A pair of helices offers a binder a chemically mixed surface. At this site on the Nitrosopumilus output domain-containing protein from Nitrosotenuis, aliphatic side chains and a tyrosine lie beside charged residues and the backbone groups at the end of a helix. A binder has to cover the nonpolar atoms without leaving the polar ones buried and unpaired.

Target sequence: MVRISDEIERDVIHLIVEKRLFSISKQTCDLVGNRLQEKYGCYFDKCLEHPEYLLDILSEAYGASAKNIVNQILDDLEQLSITPKIESFQTRLTKFVS

Starting nanobody: QVQLVESGGGLVQAGGSLRLSCAASGISFIFYNVAWYRQDPGKQRALVARITTDGSTDYDDSVKGRFTISRDNAKNTVHLQMNSLKPEDTAVYYCNAVTVDGIANYWGQGTQVTVSS

Here is the predicted structure of the unmutated complex.
């Protein structure tokens, strides 16, 4: 039961992040995903539990412009029902752009 | 803070060689097309050499066969090997890094190359 709920939350965050990056370009999405794999051994599915991995890779990719990408992800998240894990994810991203 | 730092410039006699280095901090070059530009006094910066994220290279016609651009993503550096230097190569050389989507664009401070007769 908890594992099923966790998997759904991971899948939702995965799709939101991946869709946002893909909207920039397929190449951007692929490069970020590949870098997550190389550096952290994961993909977008771990962003929920490890937002710091995503933020690190976005900083590597865009420097100061990473804030713009993270704000877009936060906007995409506004319509979700807030669970503790999703709220924690949003809080971490909000801290990054503040 | 994002910073590109060029090094390896200096004074060299015609026919000599220099190796320029561009080291990045705050970003990773794996996401960037990286280029060397030159600037002559009173002129706009001109492309000298460019290397894409996938390793493809482009050169200005005036440097083909003499200059080689290379990248070392593990060390987060890009280099310009400048051989058979001519007095006409005298300029300030700048490192430029741009994401493939153009969203992020960074410049270094430049390094002086002076080629004496």

Residues are numbered sequentially along each chain, not by an antibody scheme. All structures and effects described here are computed by a predictive model, not measured. Each variant is made from the best design so far, called the template, and compared with it.

At the start, the nanobody's CDR1 loop lies against target L31, V32, R35, I57, E60 and A61, while CDR3 meets target I24, Q27, T28 and Y62.

The first variant carries N33->D, which places a negative charge at a CDR1 position with no steady target contact. The modelled interface is essentially unchanged, and the template keeps N33. Aspartate finds no steady partner either, which probably explains the indifference.

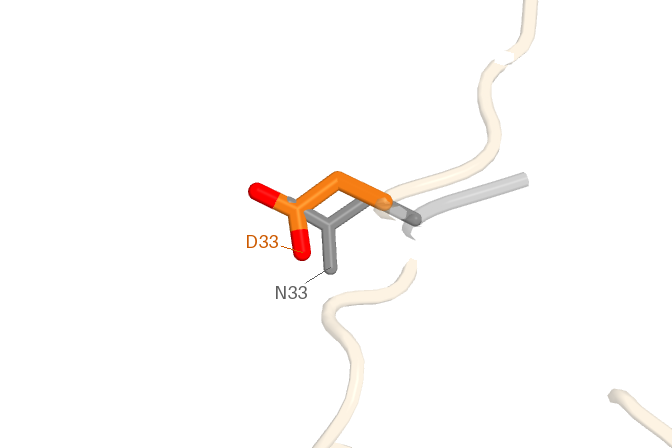
The N33->D edit, with the old side chain gray and the new one orange; target residues, blue in these close-ups, are too distant to appear here. The close-ups each come from a single predicted structure, whose polar contacts are dashed; the text counts only contacts that most of the models share.

In CDR3, A104 rests against target Y62, and A104->Y replaces its methyl group with a large aromatic side chain. The result is a large predicted loss, so alanine stays. The model can no longer place the nanobody with confidence, suggesting that there is too little room for a second ring here.

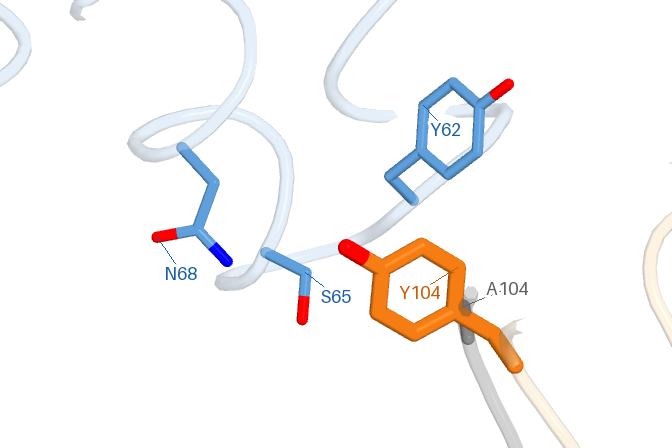
The A104->Y edit beside target Y62, S65 and N68.

The edit I30->W enlarges a CDR1 residue that touches target R35. The modelled interface improves, and this variant becomes the template. W30 lies against target N34, R35 and E38 and hydrogen-bonds to the backbone of target L31. Elsewhere, binder V100 gains contact with target L31, while binder Y106 loses its bond to the backbone of target A64. The indole probably helps by combining a broad face with an NH donor.

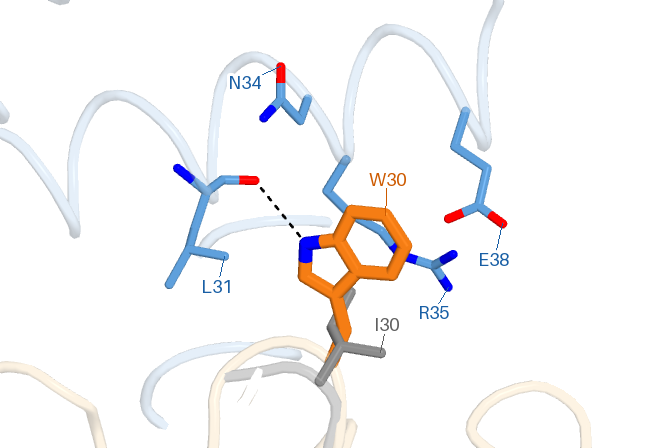
The I30->W edit with target L31, N34, R35 and E38.

W30->Q exchanges that indole, with its backbone bond and its contacts along the target helix, for a flexible amide. This is expected to hurt greatly, and W30 is retained. Q30 touches only target R35; binder F31 also loses target I57, and binder V100 loses target L31. The ability to donate a hydrogen bond is apparently insufficient without the ring's surface.

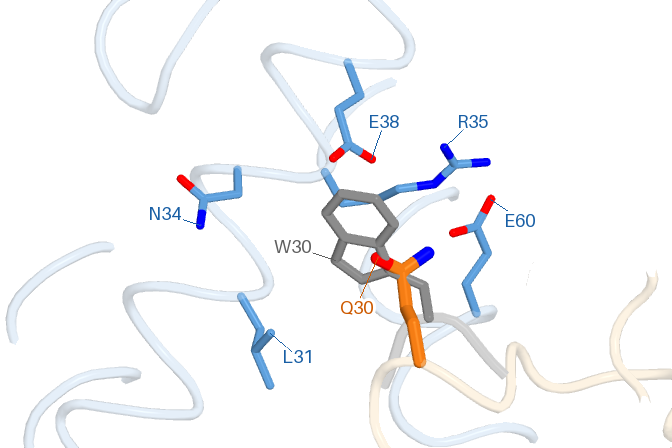
The W30->Q edit among target L31, N34, R35, E38 and E60.

V100 in CDR3 sits against target Q27 and L31, and V100->L lengthens it by one carbon. By the model, the variant is much less likely to bind, and it is set aside. No reliable arrangement of the complex emerges. Leucine branches farther from the backbone than valine, so it may fit poorly despite being similarly nonpolar.

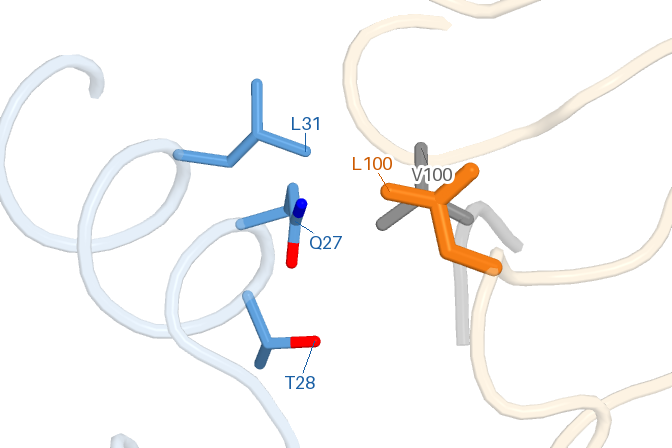
The V100->L edit near target Q27, T28 and L31.

Y32->K alters a CDR1 residue that touches target A61 and hydrogen-bonds to its backbone. The modelled interface deteriorates, leaving Y32 in the template. K32 bonds to the backbone of both target E60 and A61 but loses the packing against A61. Those polar contacts seem not to repay the loss of a rigid ring.

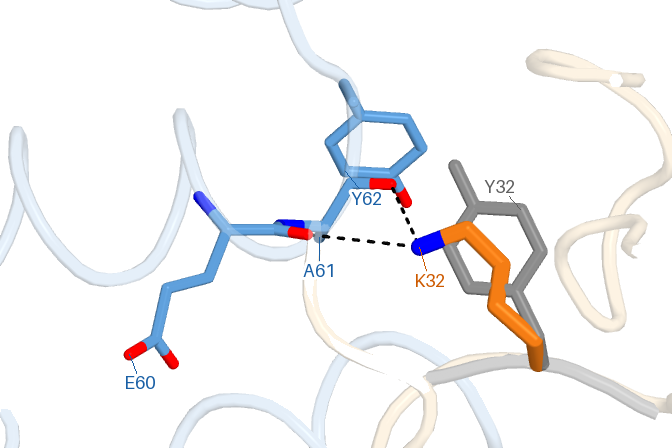
The Y32->K edit with target E60, A61 and Y62.

Binder F31 reaches across both helices, touching target L31, V32, R35, I57, E60 and A61. The edit F31->S brings a large predicted loss and is discarded. The nanobody's placement becomes uncertain, plausibly because a small polar side chain leaves this largely hydrophobic patch uncovered.

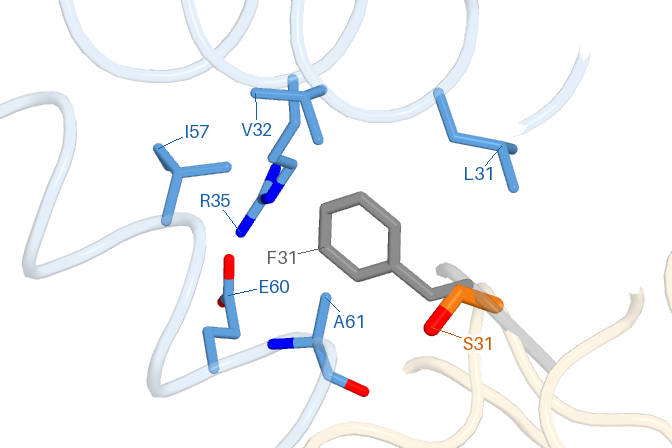
The F31->S edit amid target L31, V32, R35, I57, E60 and A61.

F31->L puts a smaller, aliphatic side chain against the same patch. This edit is expected to help and is carried forward. Binder L31 touches target L31, A61 and Y62, and its neighbour W30 changes partners. The tryptophan gives up target N34, E38 and its backbone bond, gaining target V32 and I57 and a hydrogen bond to E60. Leucine probably frees space that the indole can use, so the benefit may belong to the pair.

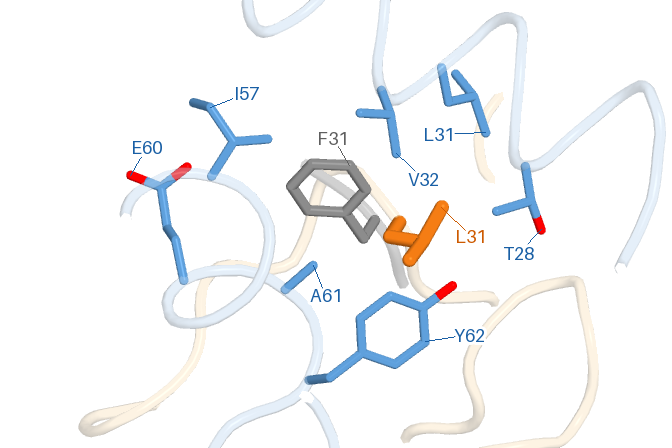
The F31->L edit with target T28, L31, V32, I57, E60, A61 and Y62.

W30 now contacts target L31, V32, R35, I57 and A61 and bonds to E60. W30->I returns this position to its starting residue. The modelled interface deteriorates sharply, so tryptophan remains. The model finds no convincing binding geometry. Isoleucine was accommodated beside F31, but with leucine as its neighbour there may be no side chain large enough to fill the patch.

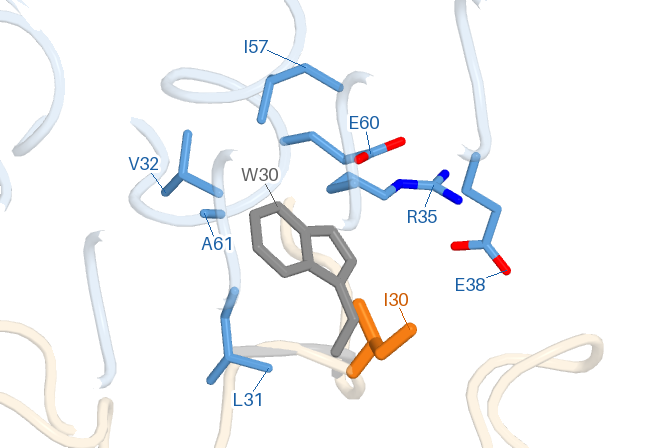
The W30->I variant laid onto the template's pose, near target L31, V32, R35, I57 and E60.

Y32->D substitutes a short carboxylate for the ring that touches target A61 and bonds to its backbone. The predicted loss is large, and the template is unchanged. The complex is no longer confidently modelled. Aspartate lacks a side-chain donor and would probably be an unfavorable neighbour for the backbone carbonyls at the end of the target helix.

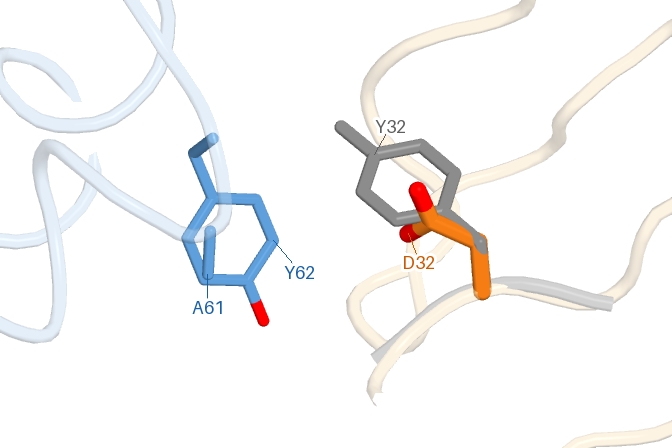
The Y32->D variant laid onto the template's pose, beside target A61 and Y62.

With Y32->L, the same contact with target A61 passes to a purely nonpolar side chain. This variant is far less likely to bind, by the model, and is dropped. Its position on the target is unresolved. Hydrophobic bulk alone appears inadequate here, perhaps because leucine's side chain cannot bond to the target backbone.

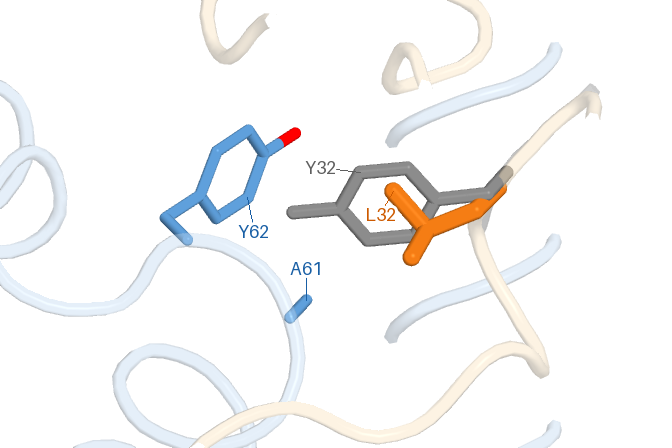
The Y32->L edit beside target A61 and Y62.

In the current template, T53 of CDR2 hydrogen-bonds to target Q27 and touches target L31. Removing its side chain by T53->G is expected to hurt considerably, and threonine is kept. G53 makes no lasting contact with the target. The missing interactions are the simplest explanation, although glycine may also loosen the loop.

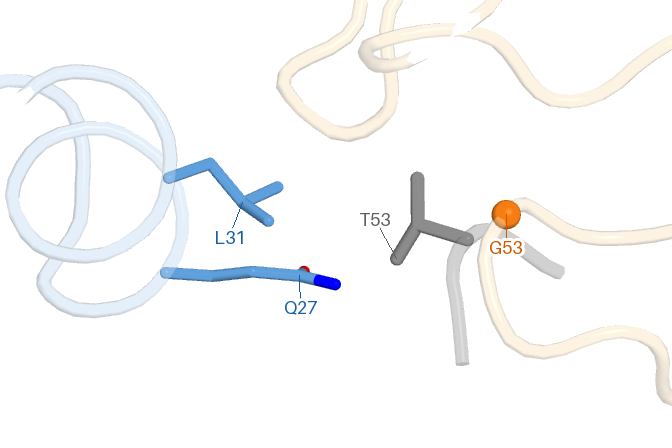
The T53->G edit with target Q27 and L31.

I103->D introduces a charge where CDR3 lies against target I24 and Y62. A large predicted loss follows, so I103 stays. The model cannot settle on a bound arrangement. A carboxylate pressed against these side chains would probably shed water and receive little in return.

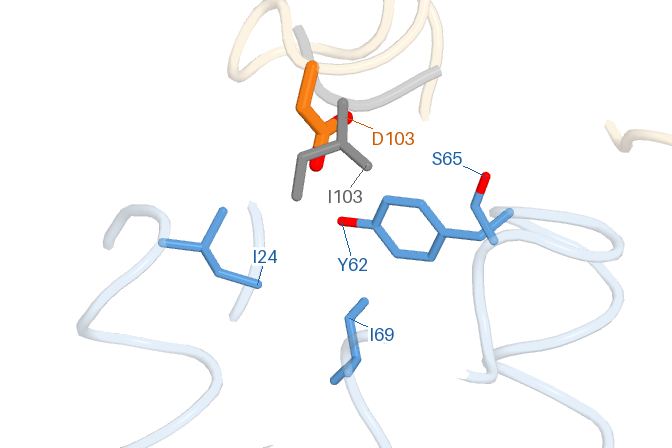
The I103->D edit among target I24, Y62, S65 and I69.

Nearby, binder D101 touches target I24 and Y62 and hydrogen-bonds to T28 and Y62. D101->E preserves the charge and adds a methylene group. The modelled interface deteriorates severely, and the edit is rejected. No dependable pose remains, which suggests that the hydrogen bonds require the carboxylate at the shorter reach of aspartate.

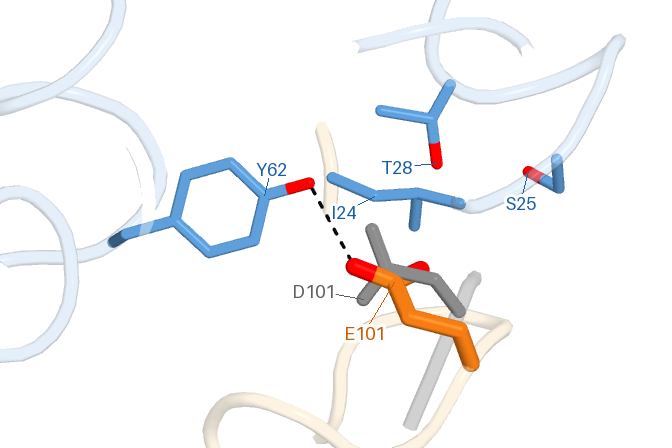
The D101->E edit with target I24, S25, T28 and Y62.

Binder L31 contacts target L31, A61 and Y62, and L31->A trims it to a methyl group. By the model, binding becomes much less likely, and leucine is retained. The variant cannot be placed reliably. Alanine is probably too short to bridge the two helices, whatever room it leaves for W30.

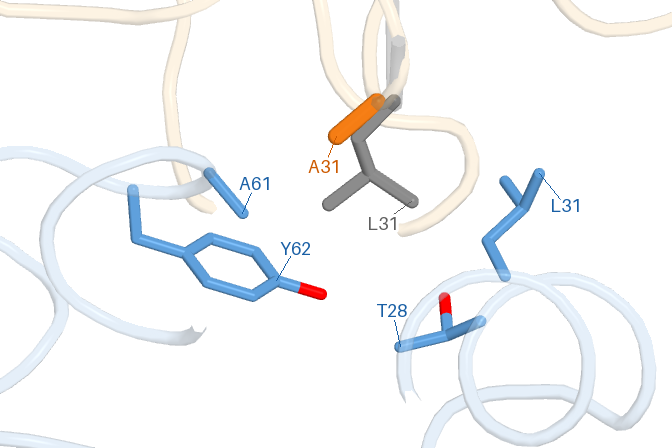
The binder's L31->A edit near target T28, L31, A61 and Y62.

I27 in CDR1 only grazes target E60, A61, Y62 and G63. Making it small and polar with I27->S produces a large predicted loss, so the template keeps isoleucine. The model loses confidence in the complex, a result that such faint contacts do not explain. One possibility is that I27 supports the shape of CDR1.

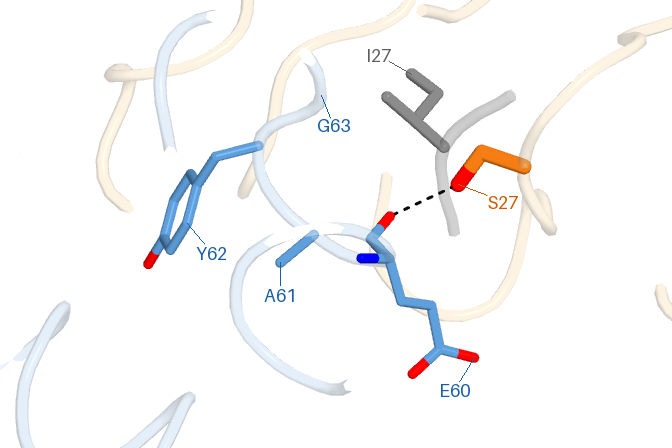
The I27->S edit with target E60, A61, Y62 and G63.

Y32->H places a smaller ring where tyrosine touches target A61 and bonds to its backbone. The outcome is a predicted gain, and H32 enters the template. Histidine preserves both interactions, while binder I27 gains contact with target E60 and binder A104 rests against target Y62, as it did at the start. A compact ring that still donates a hydrogen bond may let both loops sit closer.

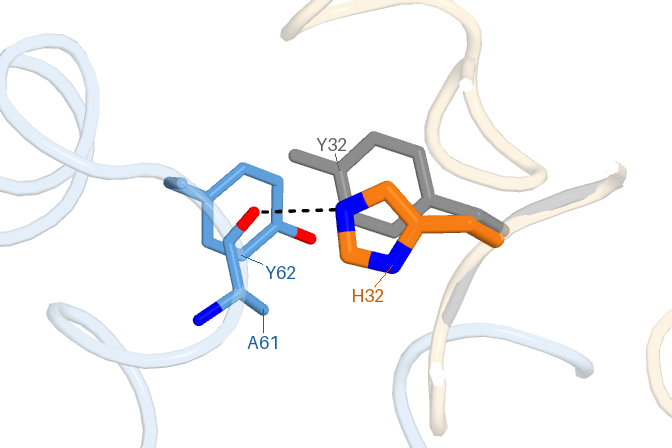
The Y32->H edit beside target A61 and Y62.

With H32 in place, L31->F restores the starting residue at the binder position that touches target L31, A61 and Y62. This is expected to hurt substantially, and leucine stays. F31 keeps those partners and adds target T28, but binder T53 loses contact with target L31. The ring may crowd the space beside W30, consistent with the earlier preference for leucine.

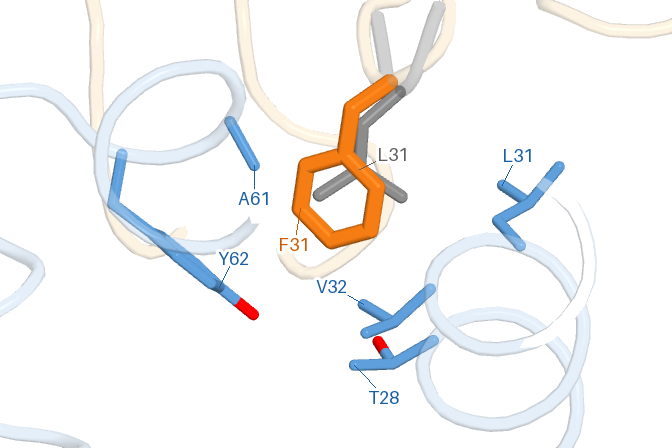
The binder's L31->F edit amid target T28, L31, V32, A61 and Y62.

A104->I adds branched bulk at the alanine that touches target Y62. The modelled interface deteriorates, and the edit is not kept. I104 still meets target Y62, but binder I103 loses target I24. As with tyrosine at this position, the extra volume probably disturbs the fit of CDR3.

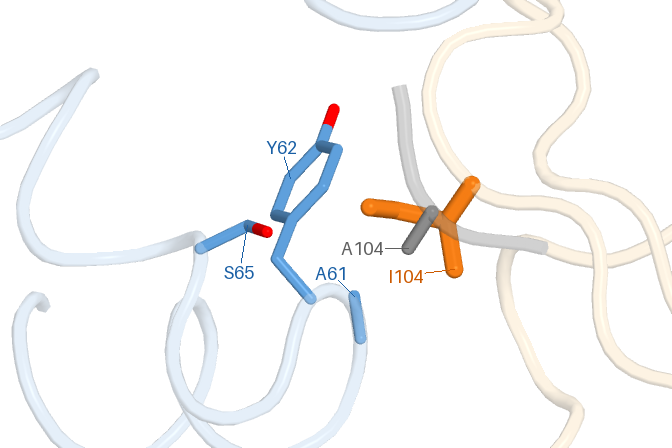
The A104->I edit near target A61, Y62 and S65.

The best design overall combines I30->W, F31->L and Y32->H. Its interface is confidently predicted, and by the model it is far more likely to bind than the starting nanobody.

Final sequence: QVQLVESGGGLVQAGGSLRLSCAASGISFWLHNVAWYRQDPGKQRALVARITTDGSTDYDDSVKGRFTISRDNAKNTVHLQMNSLKPEDTAVYYCNAVTVDGIANYWGQGTQVTVSS

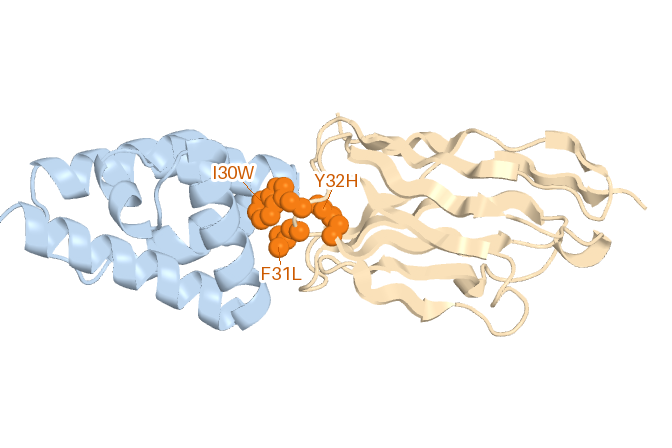
The final complex, with the target pale blue, the binder pale orange and the side chains that differ from the start as orange spheres.

Against this target, the predictions favor three complementary side chains in CDR1. Position 30 does best with tryptophan, which covers target L31, V32, R35, I57 and A61 and bonds to E60. Beside it, position 31 calls for a medium-sized hydrophobic residue: leucine is preferred to the bulkier phenylalanine and to the small alanine or serine. Position 32 favors a ring able to hydrogen-bond to the backbone of target A61, with histidine ahead of tyrosine and both ahead of lysine, aspartate or leucine. Binder I27 is worth keeping despite its modest contact, as is T53 in CDR2.

In CDR3, the predictions favor the existing fit around target I24 and Y62. That means a short carboxylate at 101 to bond with target T28 and Y62, a hydrophobic side chain at 103 and a small one at 104, with valine at 100 against target Q27 and L31. Binder S28, T99 and Y106 also contact the target, although no variant tests them. The edits to avoid, by the model, are those that strip nonpolar cover from the helices, put a carboxylate at 32 or 103, or lengthen the side chains at 100, 101 and 104, even when the chemistry looks conservative.